Mutations in a minibinder against a Spo0A C-terminal domain

A surface rich in charged and polar side chains is a difficult one to bind, because each group a binder covers gives up water and needs a suitable partner in return. The site considered here mixes arginines, lysines and carboxylates on helices with hydrophobic residues on a nearby loop. It belongs to a sporulation initiation factor Spo0A C-terminal domain-containing protein from Lachnospiraceae. All structures are predicted, and every statement about binding rests on computed assessment of their interfaces, not on measurement.

Target sequence: MTLEEVLMEVHYLKSYKGYPCLVSCVKRVVEDETRLCEIRKRVYLPVAEEQGIKLQNLEKNLRTVRDVFQMRGGIKMLEKHLGGKHEFFIYPRELIEALADCITNE

Starting binder sequence: QSAYDIVKERAERAVSEGKLSEDEIGILVNDLIDEQFAKLNFEERMQLNDDLDKIVNETIEYQKKLYQ

Predicted structure:
């Protein structure tokens, strides 16, 4: 299942500010999951530069993506694809990690 | 004491301990907001996240006055 398909299931539109932010973050984690250990330096800063926004606003956009994803049934959708029970994501990196796992395990 | 007040107070304390660049203040406030999220419900999280830019700007202004 592609990341686009996952985001479509929760109706997260390509026109939302958080869409390119999330997609770029997830791709970088798929390339090298050790980037999660220094996520601000190895994922967020490069993505913020790529998107032409400040780091603080990238992180703000990712929190919004996380909240919308959870409000639209994203946790239950991930349980269906990954198995097990999942808690609400408190940090955006938890969503990023879960999505990276979802698309690499498919 | 609201999550907004806690974040603002801690940000102001941090810049009192040493001057930070505007980018470092942004990182600081983002970290402080994340620390509060575990205690908050959905609506409180959305509101606090929406307050990010306000808290960053207030902390920058606080620092300017402190180090004049």
């Amino acid at each position: 299942m592609t990341l686009e398909e996952v985001l479509m299931e929760v109706h997260y539109l390509k026109s939302y500010k958080g869409y390119p932010c999330l997609v770029s973050c997830v791709k970088r984690v798929v390339e090298d999951e050790t980037r999660l250990c220094e996520i601000r330096k190895r994922v967020y800063l490069p993505v913020a530069e790529e998107q032409g926004i400040k780091l603080q606003n990238l992180e703000k956009n990712l929190r919004t993506v996380r909240d919308v994803f959870q409000m639209r049934g994203g946790i239950k959708m991930l349980e269906k694809h990954l198995g097990g029970k999942h808690e609400f994501f408190i940090y955006p990196r938890e969503l990023i990690e879960a999505l990276a796992d979802c698309i690499t395990n498919e | 004491q609201s999550a907004y007040d806690i974040v603002k107070e801690r940000a102001e304390r941090a810049v009192s301990e040493g001057k930070l660049s505007e980018d470092e203040i942004g990182i600081l406030v983002n970290d402080l907001i994340d620390e509060q999220f575990a205690k908050l419900n959905f609506e409180e999280r959305m509101q606090l996240n929406d307050d990010l830019d306000k808290i960053v700007n207030e902390t920058i202004e606080y620092q300017k006055k402190l180090y004049q």

The 68-residue binder meets the target with its second and third helices. Each candidate is made from, and compared with, the baseline, meaning the best design so far. All mutations are in the binder.

With p.Arg45Trp, predicted binding is much weaker. Arg45, on helix 3, only grazes target Asp67, and the tryptophan variant cannot be placed reliably. The bulky indole may be hard to accommodate, since so slight a contact hardly explains the loss.

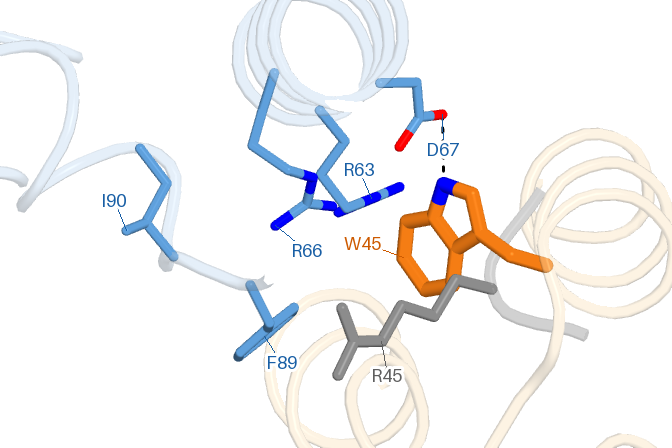
The p.Arg45Trp site near target Arg66, Asp67 and Phe89, with the old side chain gray, the new one orange and target residues blue. Only one of the repeated predictions is pictured each time, with dashes for its possible hydrogen bonds; some don't hold up in repeat predictions, and the text doesn't count them.

The mutation p.Gly26Leu is predicted to be harmful. Gly26, on helix 2, lightly touches target Gln56, and with leucine the binding mode becomes uncertain. The helix may lie too close to the target here to admit a large side chain.

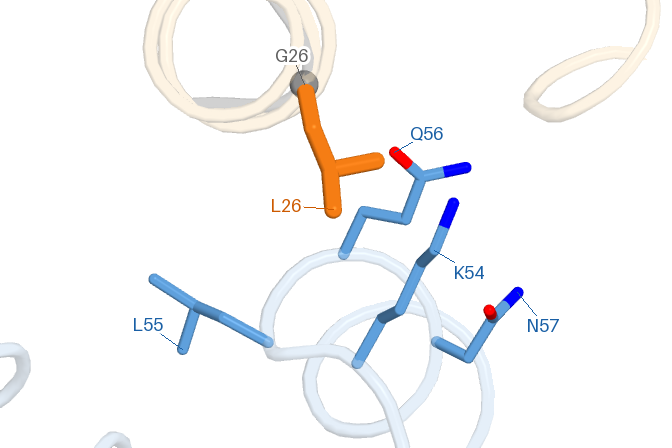
The p.Gly26Leu variant laid onto the baseline pose, beside target Leu55 and Gln56.

The candidate p.Phe37Tyr + p.Ala38Asp + p.Asn49Glu is expected to be a weaker binder. In the baseline, Phe37 rests against target Arg63 and Arg66, Ala38 against Ile90, and Asn49 hydrogen-bonds to Arg63, Thr64 and the Lys60 backbone. No dependable pose emerges. Placing a charge beside Ile90 and losing the amide's hydrogen-bond donor are both plausible costs.

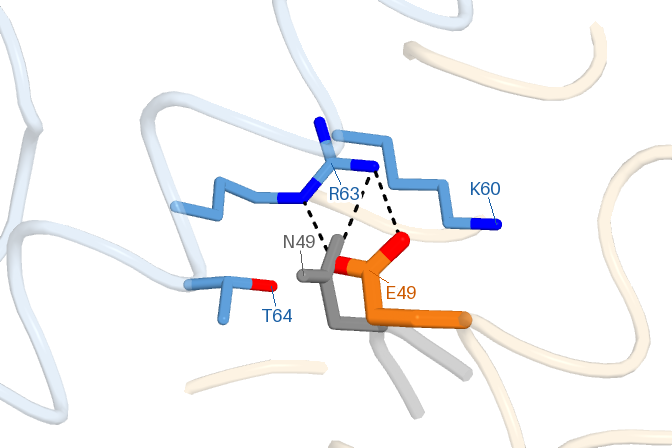
The p.Asn49Glu site with target Lys60, Arg63 and Thr64.

With p.Asn30Ser, the modelled interaction gets much stronger. Asn30, on helix 2, lies against target Glu59 and hydrogen-bonds to Arg63. Serine retains the Arg63 bonds, adds one to Glu59 and touches Gln56. Elsewhere, binder Asp23 gains a salt bridge to target Lys54 and binder Met46 reaches Asp67, although some other contacts lapse. A short hydroxyl able to both donate and accept hydrogen bonds seems well suited to these opposite charges. This candidate becomes the baseline.

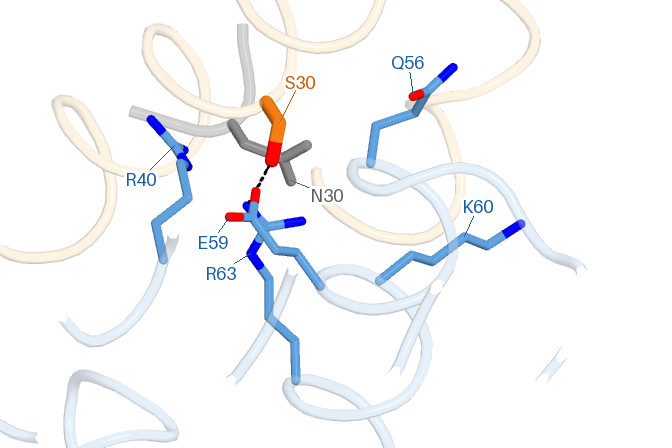
The p.Asn30Ser site with target Gln56, Glu59 and Arg63.

Predicted binding is essentially unchanged by p.Asp31Glu. Either carboxylate forms a salt bridge from helix 2 to target Arg40, suggesting that length matters little here. A new backbone hydrogen bond from binder Ile27 to Arg40 accompanies losses elsewhere, and the baseline keeps Asp31.

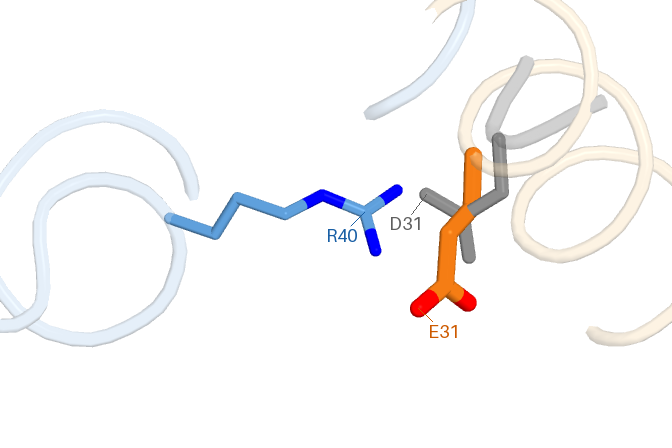
The p.Asp31Glu site with target Arg40.

The combination p.Asp23Glu + p.Ile27Phe + p.Leu52Phe is predicted to be very harmful. Glu23 loses the aspartate's salt bridge to target Lys54, while Phe27 adds target Arg40 to the existing Leu55 contact. On helix 3, Leu52 lies against target Gln56 and Lys60, but Phe52 keeps only Gln56. The lost ion pair may matter, though the effects cannot be separated.

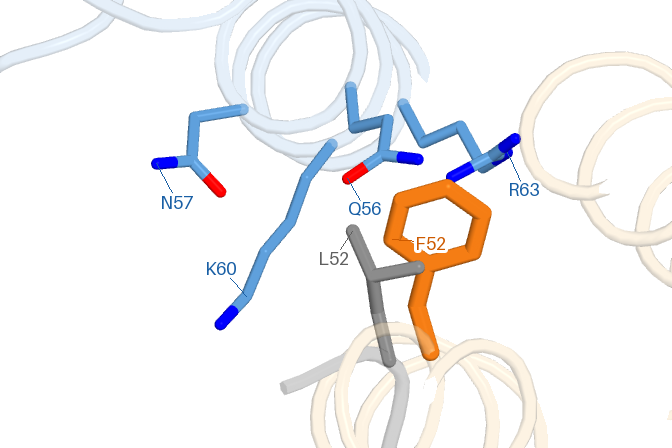
The p.Leu52Phe site with target Gln56, Lys60 and Arg63.

With p.Gly26Val, the modelled interaction gets much weaker. Valine gains contact with target Leu55 and Gln56, but binder Asp23 loses its salt bridge to Lys54 and binder Ser30 its hydrogen bond to Glu59. As with leucine, added bulk here probably keeps helix 2 from seating closely.

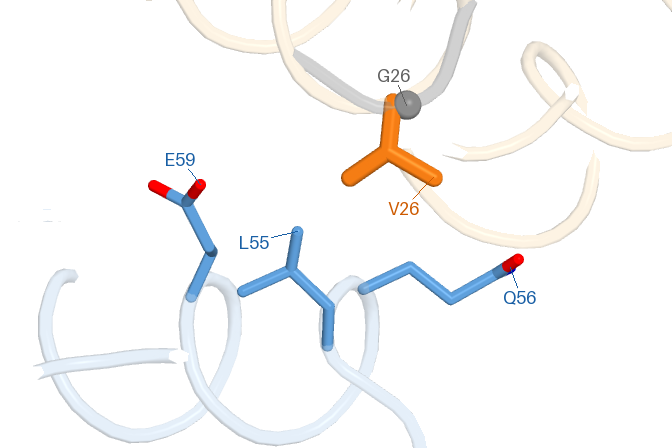
The p.Gly26Val site near target Leu55, Gln56 and Glu59, with the old binder laid onto the new pose.

Predicted binding is far weaker for p.Asn49Gln + p.Asp50Asn + p.Asp53Ser, and no trustworthy pose is found. The mutations lengthen the amide that bonds to target Lys60, Arg63 and Thr64, neutralize Asp50 at the edge of Lys60, and remove Asp53, which pairs with Lys60 and hydrogen-bonds to Asn57. Helix 3 may need the amide's exact reach, the negative charge, or both.

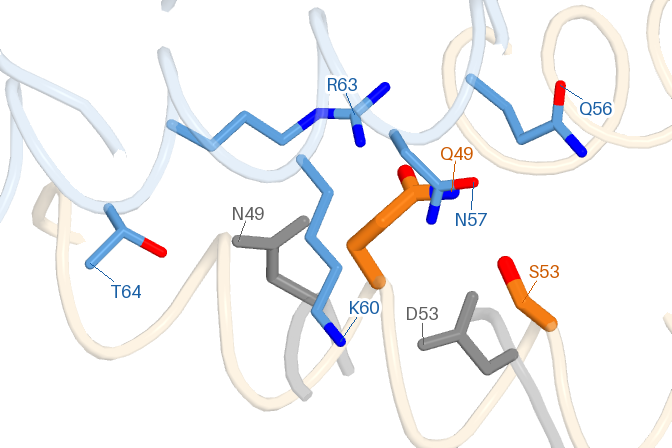
The p.Asn49Gln and p.Asp53Ser sites laid onto the baseline pose, with target Asn57, Lys60, Arg63 and Thr64.

On its own, p.Leu52Phe is expected to give a much weaker binder. The ring touches target Gln56 and Lys60 just as leucine does, yet binder Asp23 loses Lys54 and binder Ser30 loses its Gln56 contact and backbone bond to Arg63. In this background, the larger residue appears to shift helix 2.

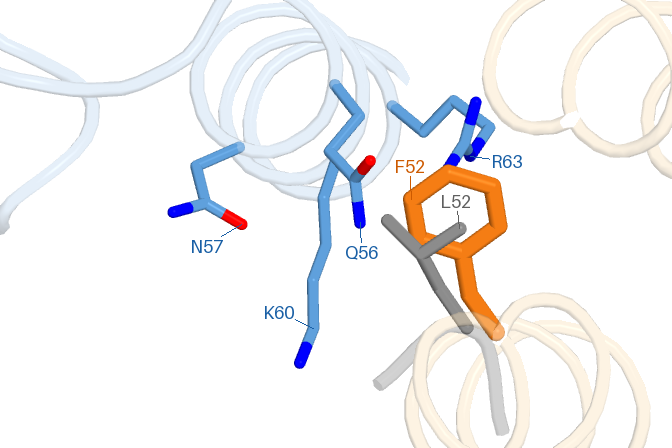
The p.Leu52Phe site alongside target Gln56, Asn57 and Lys60.

The set p.Phe42Ser + p.Arg45Val + p.Leu52Ile is predicted to be severely harmful. It removes a ring lying on target Asp67 and Met71, takes away a positive charge near target Arg66, and alters the branching beside Gln56 and Lys60. The complex is no longer modelled with confidence, so lost hydrophobic coverage is only a possible cause.

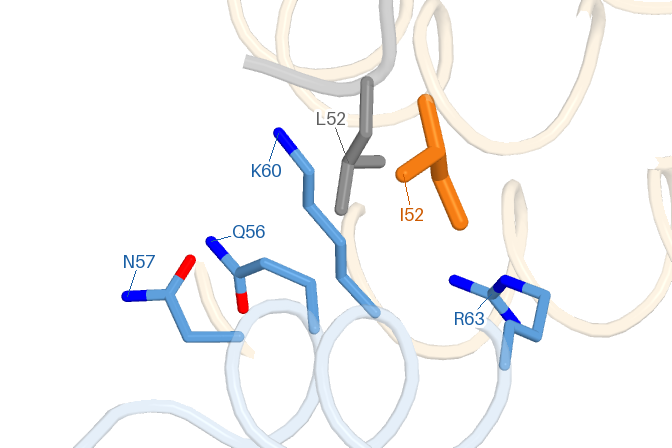
The p.Leu52Ile site with target Gln56 and Lys60.

For p.Ile27Thr + p.Ile33Leu + p.Leu52Phe, predicted binding is weaker. Thr27 trades target Leu55 for Arg40, position 33 still only brushes Arg63, and Phe52 extends its contacts to Arg63. Binder Ser30 loses its hydrogen bond to Glu59 and its backbone bond to Arg63, which may outweigh the added packing.

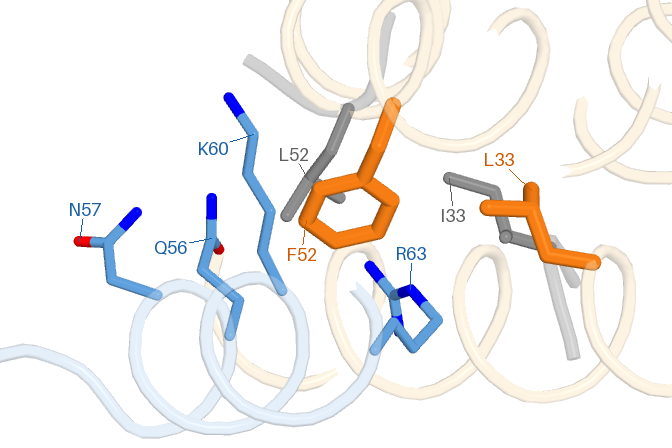
The p.Leu52Phe and p.Ile33Leu sites with target Gln56, Lys60 and Arg63.

With p.Asp34Glu + p.Arg45Gln + p.Leu52Phe, the modelled interaction gets much stronger. Asp34, on helix 2, pairs with target Arg63 but sits near the like-charged Glu59. Glu34 keeps the salt bridge, lies against Arg63 and Tyr91, and escapes that repulsion, although binder Asp31 now approaches Glu59. Gln45 replaces a like-charge encounter with target Arg66 by a hydrogen bond and also touches Phe88. Phe52 retains Gln56 and Lys60. Since p.Leu52Phe alone is predicted to be harmful, better charge matching at 34 and 45 is a likely explanation, but neither mutation is tested separately. All three enter the baseline.

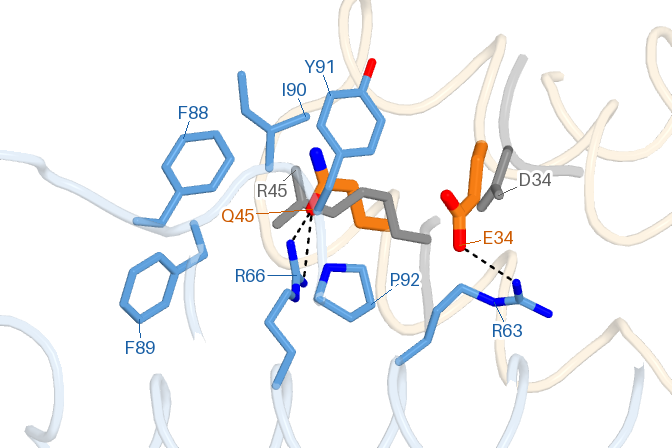
The p.Asp34Glu and p.Arg45Gln sites with target Arg63, Arg66, Phe88 and Tyr91.

The candidate p.Asp23Gln + p.Phe37His + p.Gln45His is expected to be a far weaker binder. Gln23 touches target Leu55 but forfeits the bonds to Lys54 and Gln56. His37 meets Phe89 instead of Arg63, Ile90 and Tyr91, and His45 barely reaches Arg66 and Asp67. Anchoring thus appears to suffer across the interface.

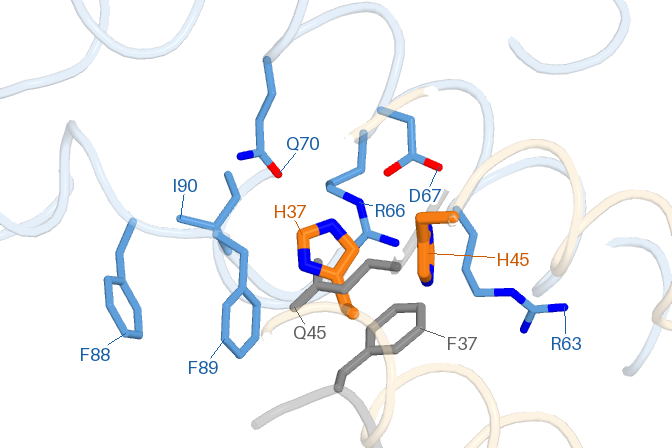
The p.Phe37His and p.Gln45His sites with target Arg63, Arg66, Phe89 and Ile90.

The mutation p.Met46His is predicted to be harmless, without clear benefit. Met46, on helix 3, lies against target Asp67 and Met71. Histidine gives up Met71 but hydrogen-bonds to Asp67, apparently an even exchange. The baseline keeps methionine.

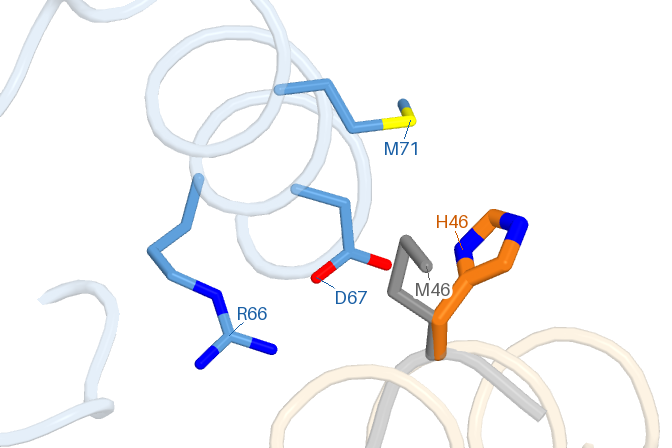
The p.Met46His site with target Arg66, Asp67 and Met71.

Predicted binding is much weaker with p.Glu34Leu + p.Gln45Glu + p.Phe52His, and the pose is uncertain. Leucine cannot maintain the salt bridge to target Arg63, and histidine offers Gln56 and Lys60 a more polar ring. Glu45 could in principle pair with target Arg66 but may also repel Asp67. Their individual effects remain unresolved.

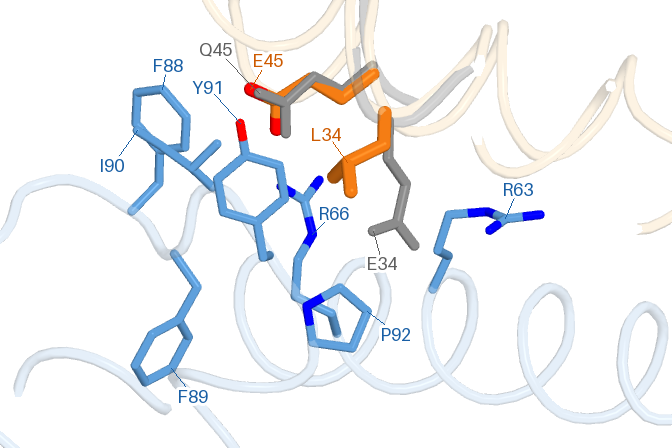
The p.Glu34Leu and p.Gln45Glu sites laid onto the baseline pose, with target Arg63, Arg66, Phe88 and Tyr91.

With p.Phe42Trp + p.Gln45Lys + p.Phe52Leu, the modelled interaction gets far weaker. Trp42 keeps target Asp67 and Met71 but exchanges Arg66 and Gln70 for Val68. Lys45 pairs with Asp67, abandoning Arg66 and Phe88, while Leu52 preserves its predecessor's partners. Binder Ser30 also loses its bond to Glu59, suggesting that the new salt bridge comes with a less favorable overall fit.

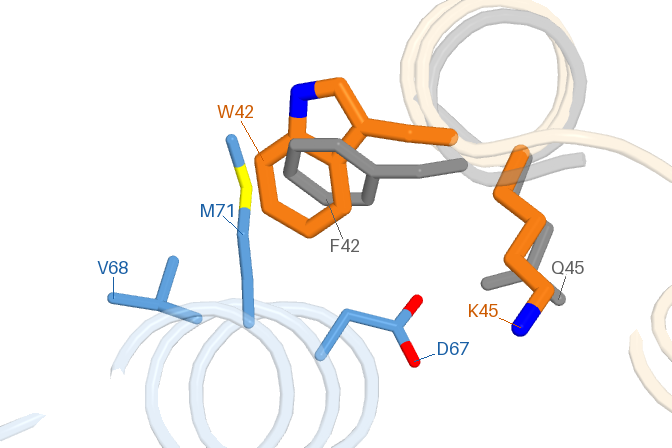
The p.Phe42Trp and p.Gln45Lys sites near target Asp67, Val68 and Met71, with the old binder laid onto the new pose.

The mutation p.Glu22Leu leaves predicted binding about the same. Both side chains, on helix 2, merely skim target Gln56, so this position seems peripheral. Glu22 is retained.

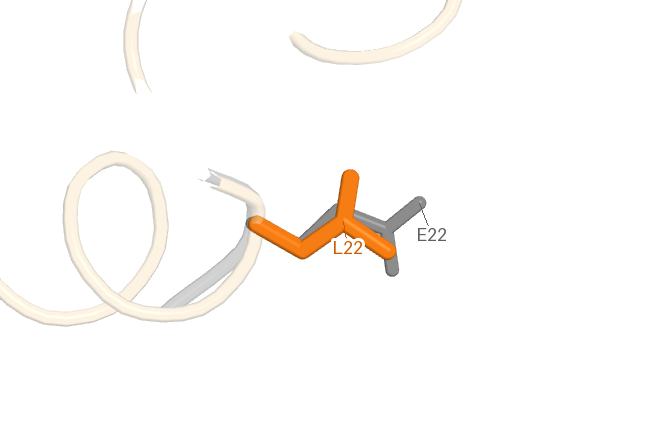
The p.Glu22Leu site, with no target residue close enough to be drawn.

The best design overall carries p.Asn30Ser + p.Asp34Glu + p.Arg45Gln + p.Leu52Phe. Its interface is confidently modelled, and it is expected to be a much stronger binder than the starting design.

Final binder sequence: QSAYDIVKERAERAVSEGKLSEDEIGILVSDLIEEQFAKLNFEEQMQLNDDFDKIVNETIEYQKKLYQ

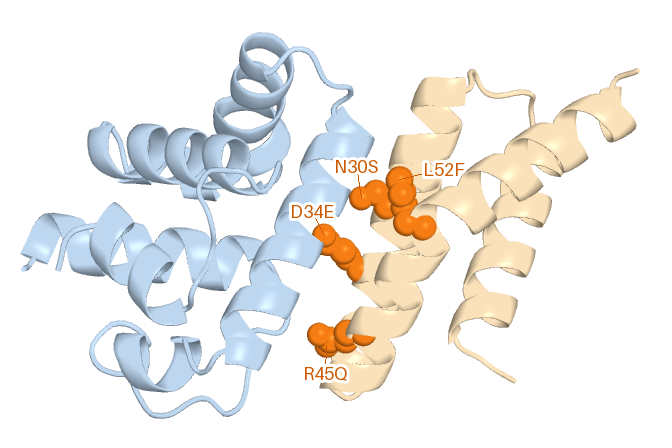
The final complex, with the target pale blue, the binder pale orange and side chains differing from the start as orange spheres.

The predictions favor a binder organized around target Arg63, with a small hydroxyl at binder position 30 that also reaches Glu59, a glutamate at 34 and a short amide at 49. Binder carboxylates at 23 and 31 meet target Lys54 and Arg40, and neutral Gln45 suits target Arg66. Hydrophobic coverage comes from binder Ile27 on target Leu55, Phe37 on Ile90 and Tyr91, and Phe42 on Met71. Apart from position 30, most of these preferences are inferred from contacts and combined mutations. Binder positions 22, 31 and 46 tolerate the substitutions tried, whereas Phe52 is favored only in the company of Glu34 and Gln45. The predictions argue against bulk at 26, tryptophan at 45, and extra packing gained at the expense of the polar contacts along helix 2.